Substitutions in a minibinder against a putative TrkA-C domain protein

The target, a putative TrkA-C domain protein from Acidimicrobiales, is: MGRVSESELPGVGARFDFTTDNGEQLGVVVHRTGRRDVAFYDKDDPDACRAMVHLEEHEARDLAELLGGGRLSDEVARLRHQVAGITLDWLTVEPGSAWAGVTLRESEVRSETGVSIVAIIRDGEASPSPGPDDLFEVGATVFAVGMPDGLEVLSERLSS

The starting binder, 74 residues long, is: GKAYSRFELIELFRFVAIKLYRLDAERGEKPTEEVERRIREYASLFKKLLDILINGEPPYYLDEEIEEFKRLSQ

The predicted pose of the binder on its target:
Amino acid sequence: MGRVSESELPGVGARFDFTTDNGEQLGVVVHRTGRRDVAFYDKDDPDACRAMVHLEEHEARDLAELLGGGRLSDEVARLRHQVAGITLDWLTVEPGSAWAGVTLRESEVRSETGVSIVAIIRDGEASPSPGPDDLFEVGATVFAVGMPDGLEVLSERLSS
Amino acid sequence: GKAYSRFELIELFRFVAIKLYRLDAERGEKPTEEVERRIREYASLFKKLLDILINGEPPYYLDEEIEEFKRLSQ
């Protein structure tokens, strides 16, 4: 049974658990940095980790290609070097955020963090490519792209 | 059309987001009508993919969106 389950790991990333049709079990932790940890578990003892592999983001992309990543695999290969280190994240504007109710222009988010805000979602409605007069509204989800260090700063601003 | 996984949808979504990131940087250096037009085109695709991600369930049928991405990326 090829079943995938997903768990959020706050501040780290997401964990996925997968069982093959042959009953083999593996877990994947996808870090916010783009690194992956892949654990292989014993078929006869699902708590016994048989092997663990630590992958840099580019190694994870190479592995996905080798495993037959489909039509998107060709696009990944062509863009891989262009996107090295750049990460997409999504963050919630918390009530106590220093940037709550602040416009994108006022925050100077790009110049302060190097991060681009590519969308703001509120009440299930997305505002792609928000303009300088759009706000970091409390409760909104902000889709952001940049280097991990910049995204960490953005996360601080949106949470406190 | 071909059935795509949630992971493949997220990967396409990430590529569109990264294009917007690079165009936003380009706009900051030299705002031109061409850059603004490309931003609008990728933002439209971003919204389509985001709506699918939020409101849909796997498997996804993304042939139209993939062809649009390829066309915009030429």

The site spans a helix-and-loop stretch of the target, roughly G68 to V83, and a largely hydrophobic set of strands. Every structure and outcome here comes from computation, with no experiment behind it. The starting binder cannot be placed reliably on the target.

Applied to this binder, L to F at position 12 and F to I at position 15 are predicted to be neutral for binding. In the mutant, F12 meets target L72 and I15 meets target V76 and L79, without evident benefit. The start remains the baseline.

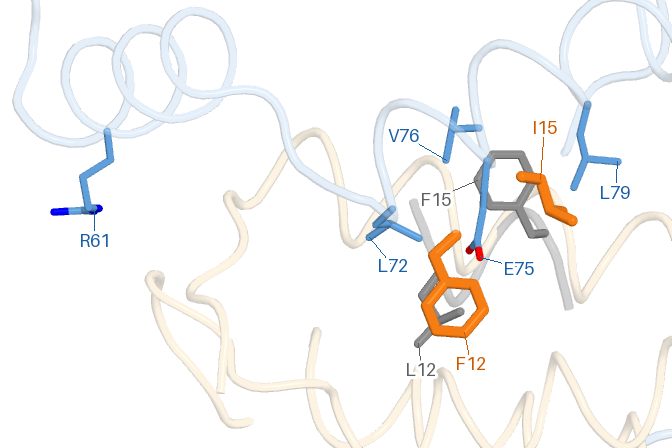
Positions 12 (L to F) and 15 (F to I), with old side chains gray, new ones orange, and target residues, including L72, V76 and L79, blue. The close-ups each come from a single predicted structure, whose polar contacts are dashed; only those that persist from model to model count as bonds in the text.

Set against the baseline, the mutant with A to V at position 25 and G to D at position 28 has superior predicted binding. V25 only grazes target R110, whereas D28 forms a salt bridge with it, a plausible anchor, though neither substitution is tested alone. Both carry forward.

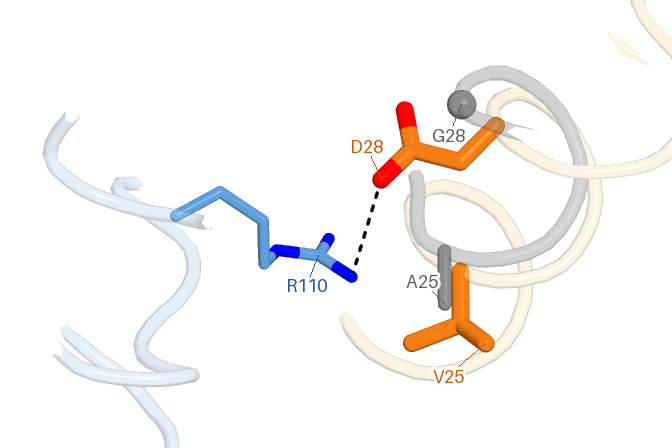
Positions 25 (A to V) and 28 (G to D) with target R110.

Incorporating I to M at position 10 and K to M at position 47 is expected to boost affinity. M10 reaches target W90, where isoleucine had no stable partner, and M47 adds target A126 to the lysine's contact with P128. Flexible, nonpolar methionine seems to suit both surfaces, and both substitutions stay.

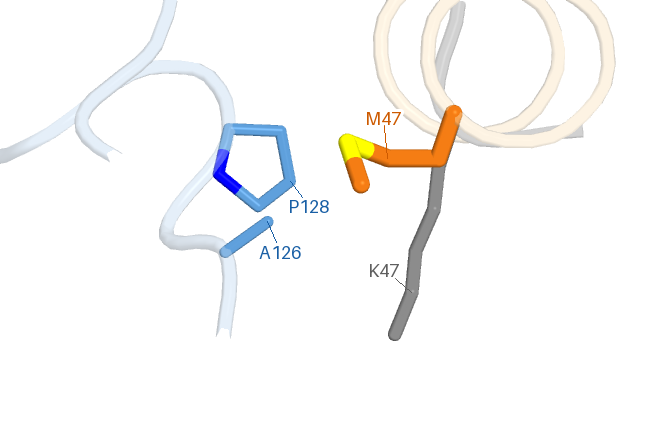
K to M at position 47 with target A126 and P128.

Together, E to D at position 11 and F to E at position 46 are predicted to be highly detrimental, leaving no reliable binding mode. E11 had paired with target R80, while F46 covered target V118, A119 and F143. A shorter acid may miss the arginine, and burying a carboxylate on that hydrophobic patch should be costly.

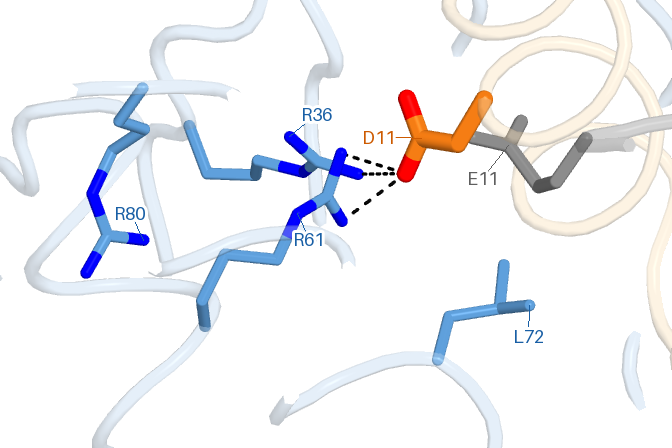
E to D at position 11 with target R36, R61, L72 and R80.

With F to M at position 15, modelled binding is about level with the baseline. Methionine keeps target V76 and L79 and trades R80 for E75, apparently serving about as well as the ring. F15 stays.

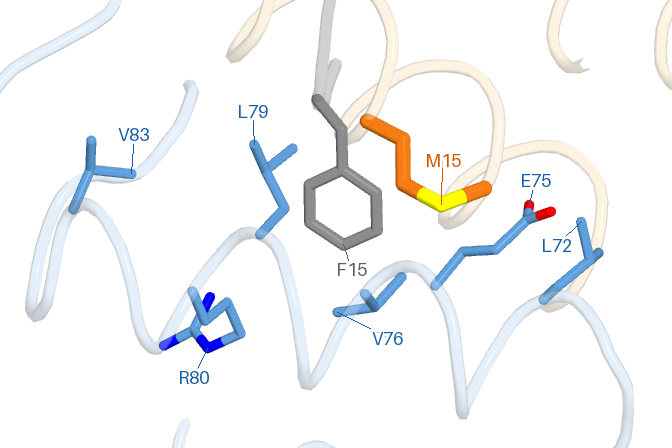
F to M at position 15 with target E75, V76, L79 and R80.

Introducing R to E at position 22 is expected to raise affinity greatly. The arginine only brushed the target, whereas glutamate hydrogen-bonds to target H81 and lies against V83. The binder shifts: its K2 pairs with target E75, Y4 meets V76 and F7 meets G68, while its E11 gives up the salt bridge to R80. The gain may owe much to this reseating. This mutant becomes the baseline.

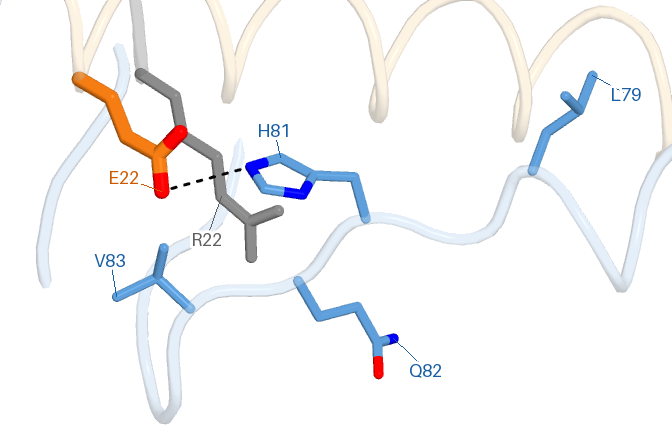
R to E at position 22 with target L79, H81, Q82 and V83.

Reverting M to K at position 47 is predicted to be very harmful to binding. Lysine keeps target P128 but loses A126, and the salt bridge from binder K2 disappears. This single substitution suggests that the patch prefers an uncharged side chain.

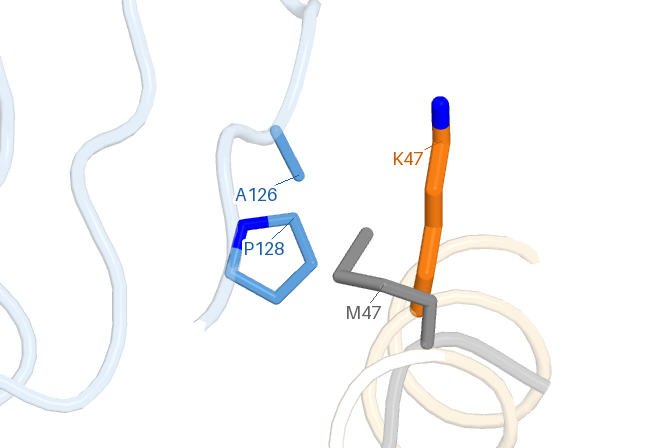
M to K at position 47 with target A126 and P128.

The mutant with E to I at position 11 and Y to M at position 21 is far inferior in computed binding. I11 leaves target L72 and only skims V76 and R80, while M21 retains the tyrosine's target partners, I86, S116 and V145. Binder K2, Y4 and F7 lose contacts too, but the blame cannot be apportioned.

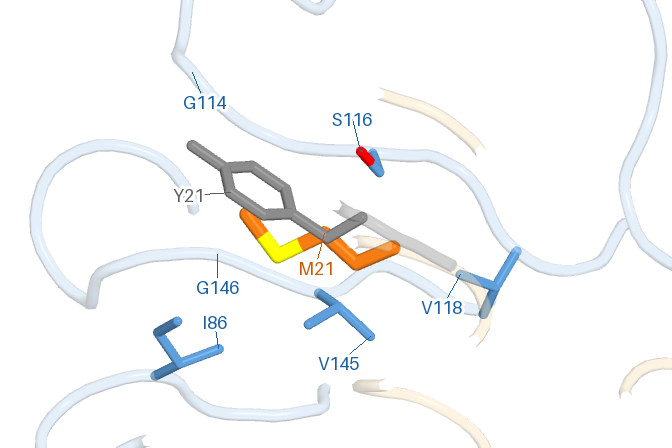
Y to M at position 21 with target I86, S116 and V145.

Incorporating F to I at position 13 and F to L at position 46 is expected to cut affinity sharply. Position 13 lets go of target L88 and F143, position 46 keeps only V118, and the binder moves. Both rings had touched target F143, which the smaller side chains apparently cannot reach.

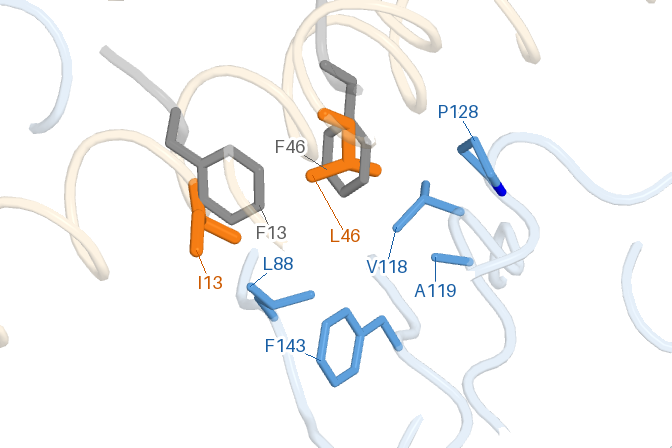
Positions 13 (F to I) and 46 (F to L) with target L88, V118, A119 and F143.

Applied to the baseline, E to D at position 8 and Y to F at position 60 are predicted to weaken binding. E8 hydrogen-bonds to the side chain and backbone of target S73, and the shorter aspartate does neither. Position 60 has no lasting target contact either way, so position 8 is the likelier cause.

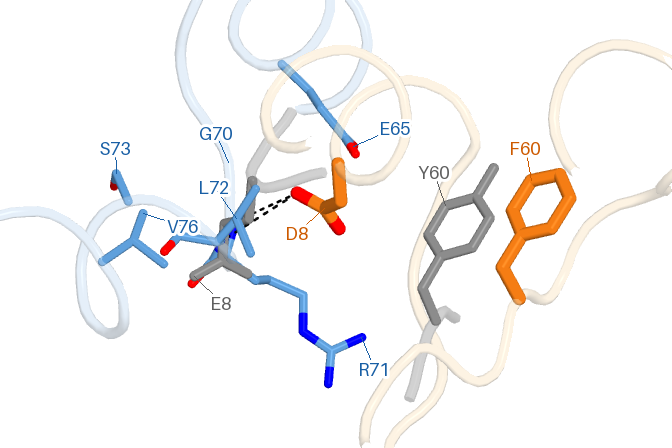
Positions 8 (E to D) and 60 (Y to F) with target R71, L72, S73 and V76.

Alone, F to I at position 13 gives far poorer modelled binding than the baseline. Isoleucine loses target F143 and scarcely reaches L88, so being hydrophobic seems insufficient without the ring's size and shape.

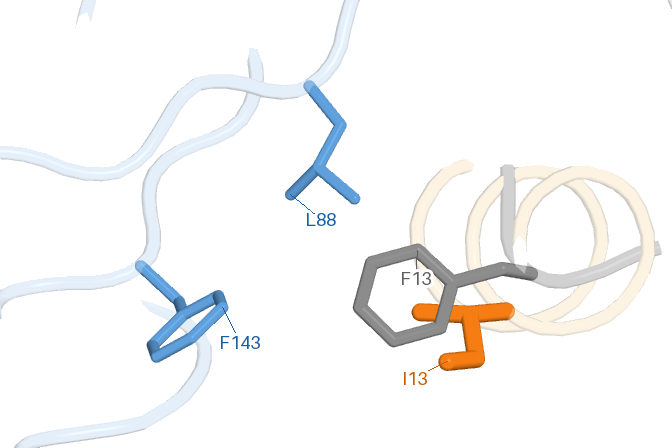
F to I at position 13 with target L88 and F143.

Introducing S to G at position 5 and D to L at position 24 is expected to reduce affinity severely, and the binder no longer docks convincingly. S5 hardly touched target E65, but D24 made a salt bridge to target R110 and a hydrogen bond to S116. Leucine can make neither, though glycine may also loosen the binder's loop.

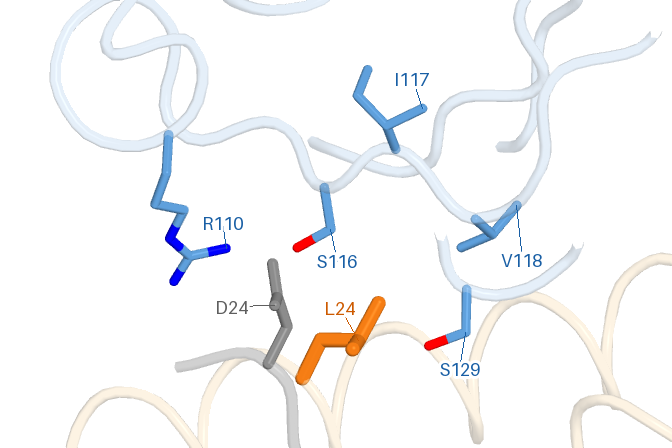
D to L at position 24 with target R110 and S116.

Combining F to N at position 7 with F to L at position 69 is predicted to damage binding badly. F7 lay along the target loop at G68, G70, R71 and L72, and F69, on the binder's third helix, rested on target L79. Neither replacement holds a contact, perhaps for lack of a broad ring, and the binder shifts.

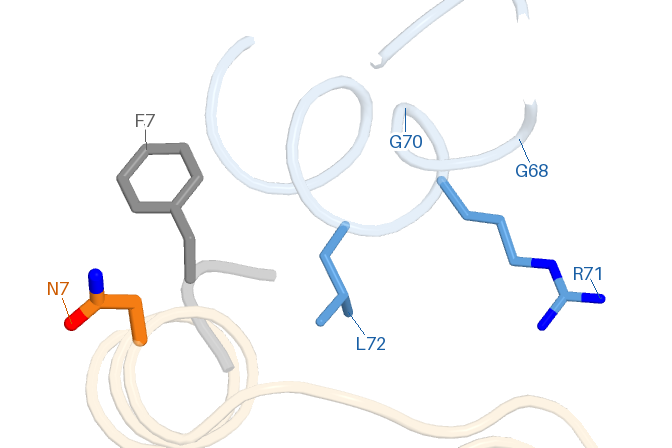
F to N at position 7 with target G68, G70, R71 and L72.

The mutant with E to I at position 8 and F to R at position 13 falls far below the baseline in predicted binding. I8 still touches target L72 and V76 but cannot hydrogen-bond to S73. R13 keeps target L88, loses F143 and brings charge to a nonpolar surface. Either could hurt.

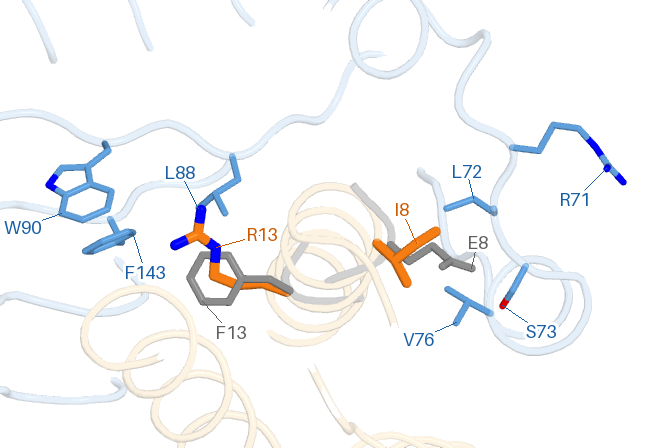
Positions 8 (E to I) and 13 (F to R) with target L72, S73, L88 and F143.

Incorporating F to L at position 7 and V to E at position 25 is expected to lower affinity greatly. In a shifted pose, L7 meets target F16 instead of the G68 loop, and binder E8 loses its bond to the backbone of target S73. Despite its charge, E25 only grazes target R110, as valine did.

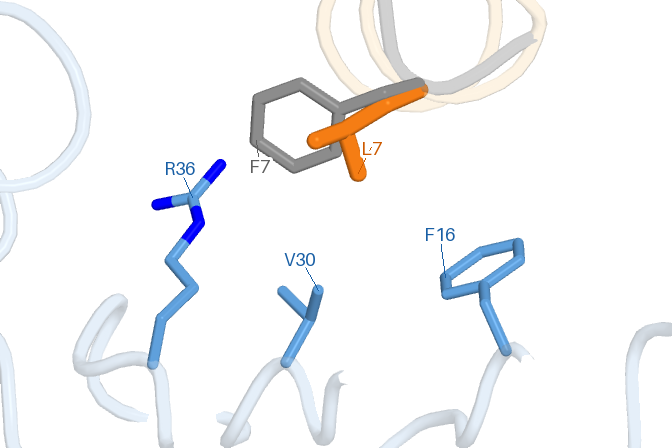
F to L at position 7, the old binder laid onto the new pose, with target F16, V30 and R36.

Applied together, E to D at position 8 and F to L at position 46 are predicted to be strongly detrimental to binding. D8 retains only target L72, losing S73 and V76, while L46 retains only target V118. Both replacements keep their chemical class but seem to lack the reach.

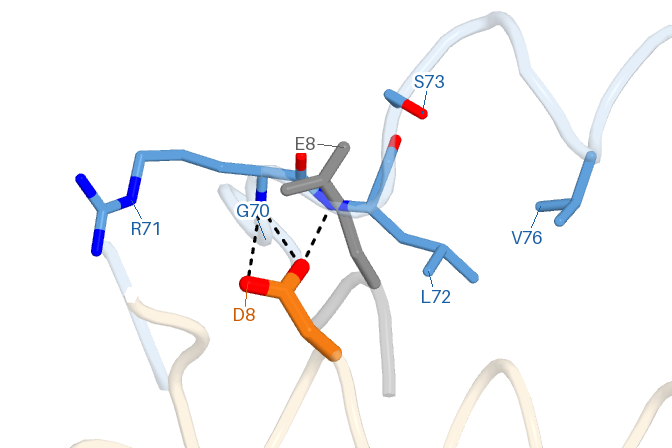
E to D at position 8 with target L72, S73 and V76.

Against the baseline, the mutant with E to V at position 8 and V to W at position 25 has inferior computed binding. V8 keeps target L72 and V76 but forfeits the S73 hydrogen bonds. W25 settles against target R110 while binder D24 loses its packing there, so the new contact may be merely an exchange.

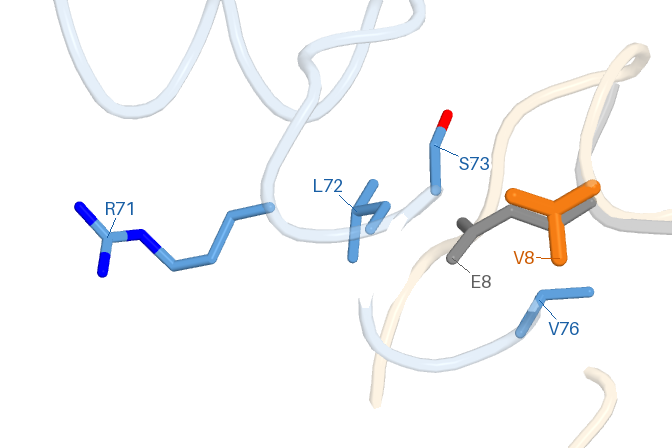
E to V at position 8 with target R71, L72, S73 and V76.

Introducing L to D at position 20 is expected to reduce affinity steeply. Aspartate still touches target V118, but the binder shifts and its K2, Y4 and F7 lose contacts. New salt bridges elsewhere do not make up for what is probably the cost of a charge against valine.

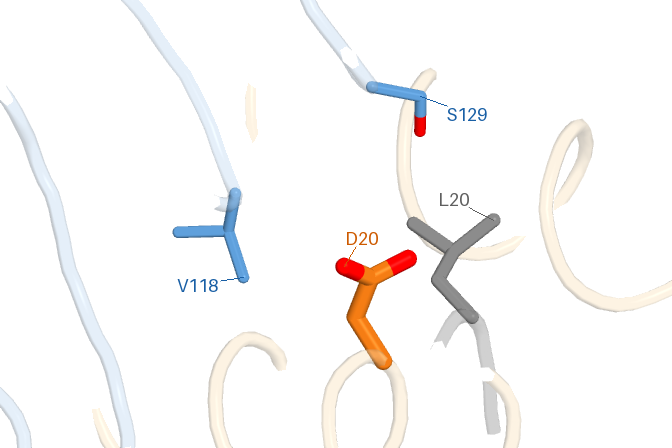
L to D at position 20 with target V118 and S129.

The best design overall carries M10, E22, V25, D28 and M47, and is predicted to bind far better than the start: GKAYSRFELMELFRFVAIKLYELDVERDEKPTEEVERRIREYASLFMKLLDILINGEPPYYLDEEIEEFKRLSQ

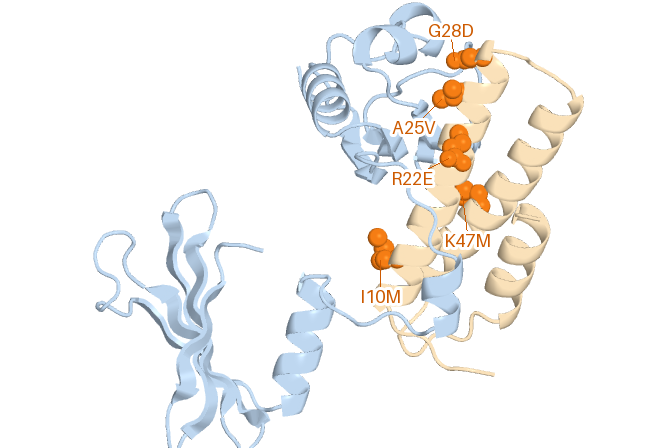
The final complex, target pale blue and binder pale orange, with side chains that differ from the start as orange spheres.

The predictions favor a binder that covers the target's strands with nonpolar side chains: phenylalanines at 13 and 46 against target F143, leucine at 20 on V118, and methionine at 47 on A126 and P128. Binder F7 on the target's G68 loop, M10 on W90 and Y21 near I86 extend that surface, though each is varied only alongside another position. Position 15 tolerates phenylalanine or methionine.

Around this core, they favor acids along the binder's first helix: glutamates at 8 and 22 to hydrogen-bond with target S73 and H81, and aspartates at 24 and 28 to pair with target R110. They disfavor charge on the hydrophobic patches, smaller side chains in place of the rings at 7, 13 and 46, and shortening or removing the acids that make those polar contacts.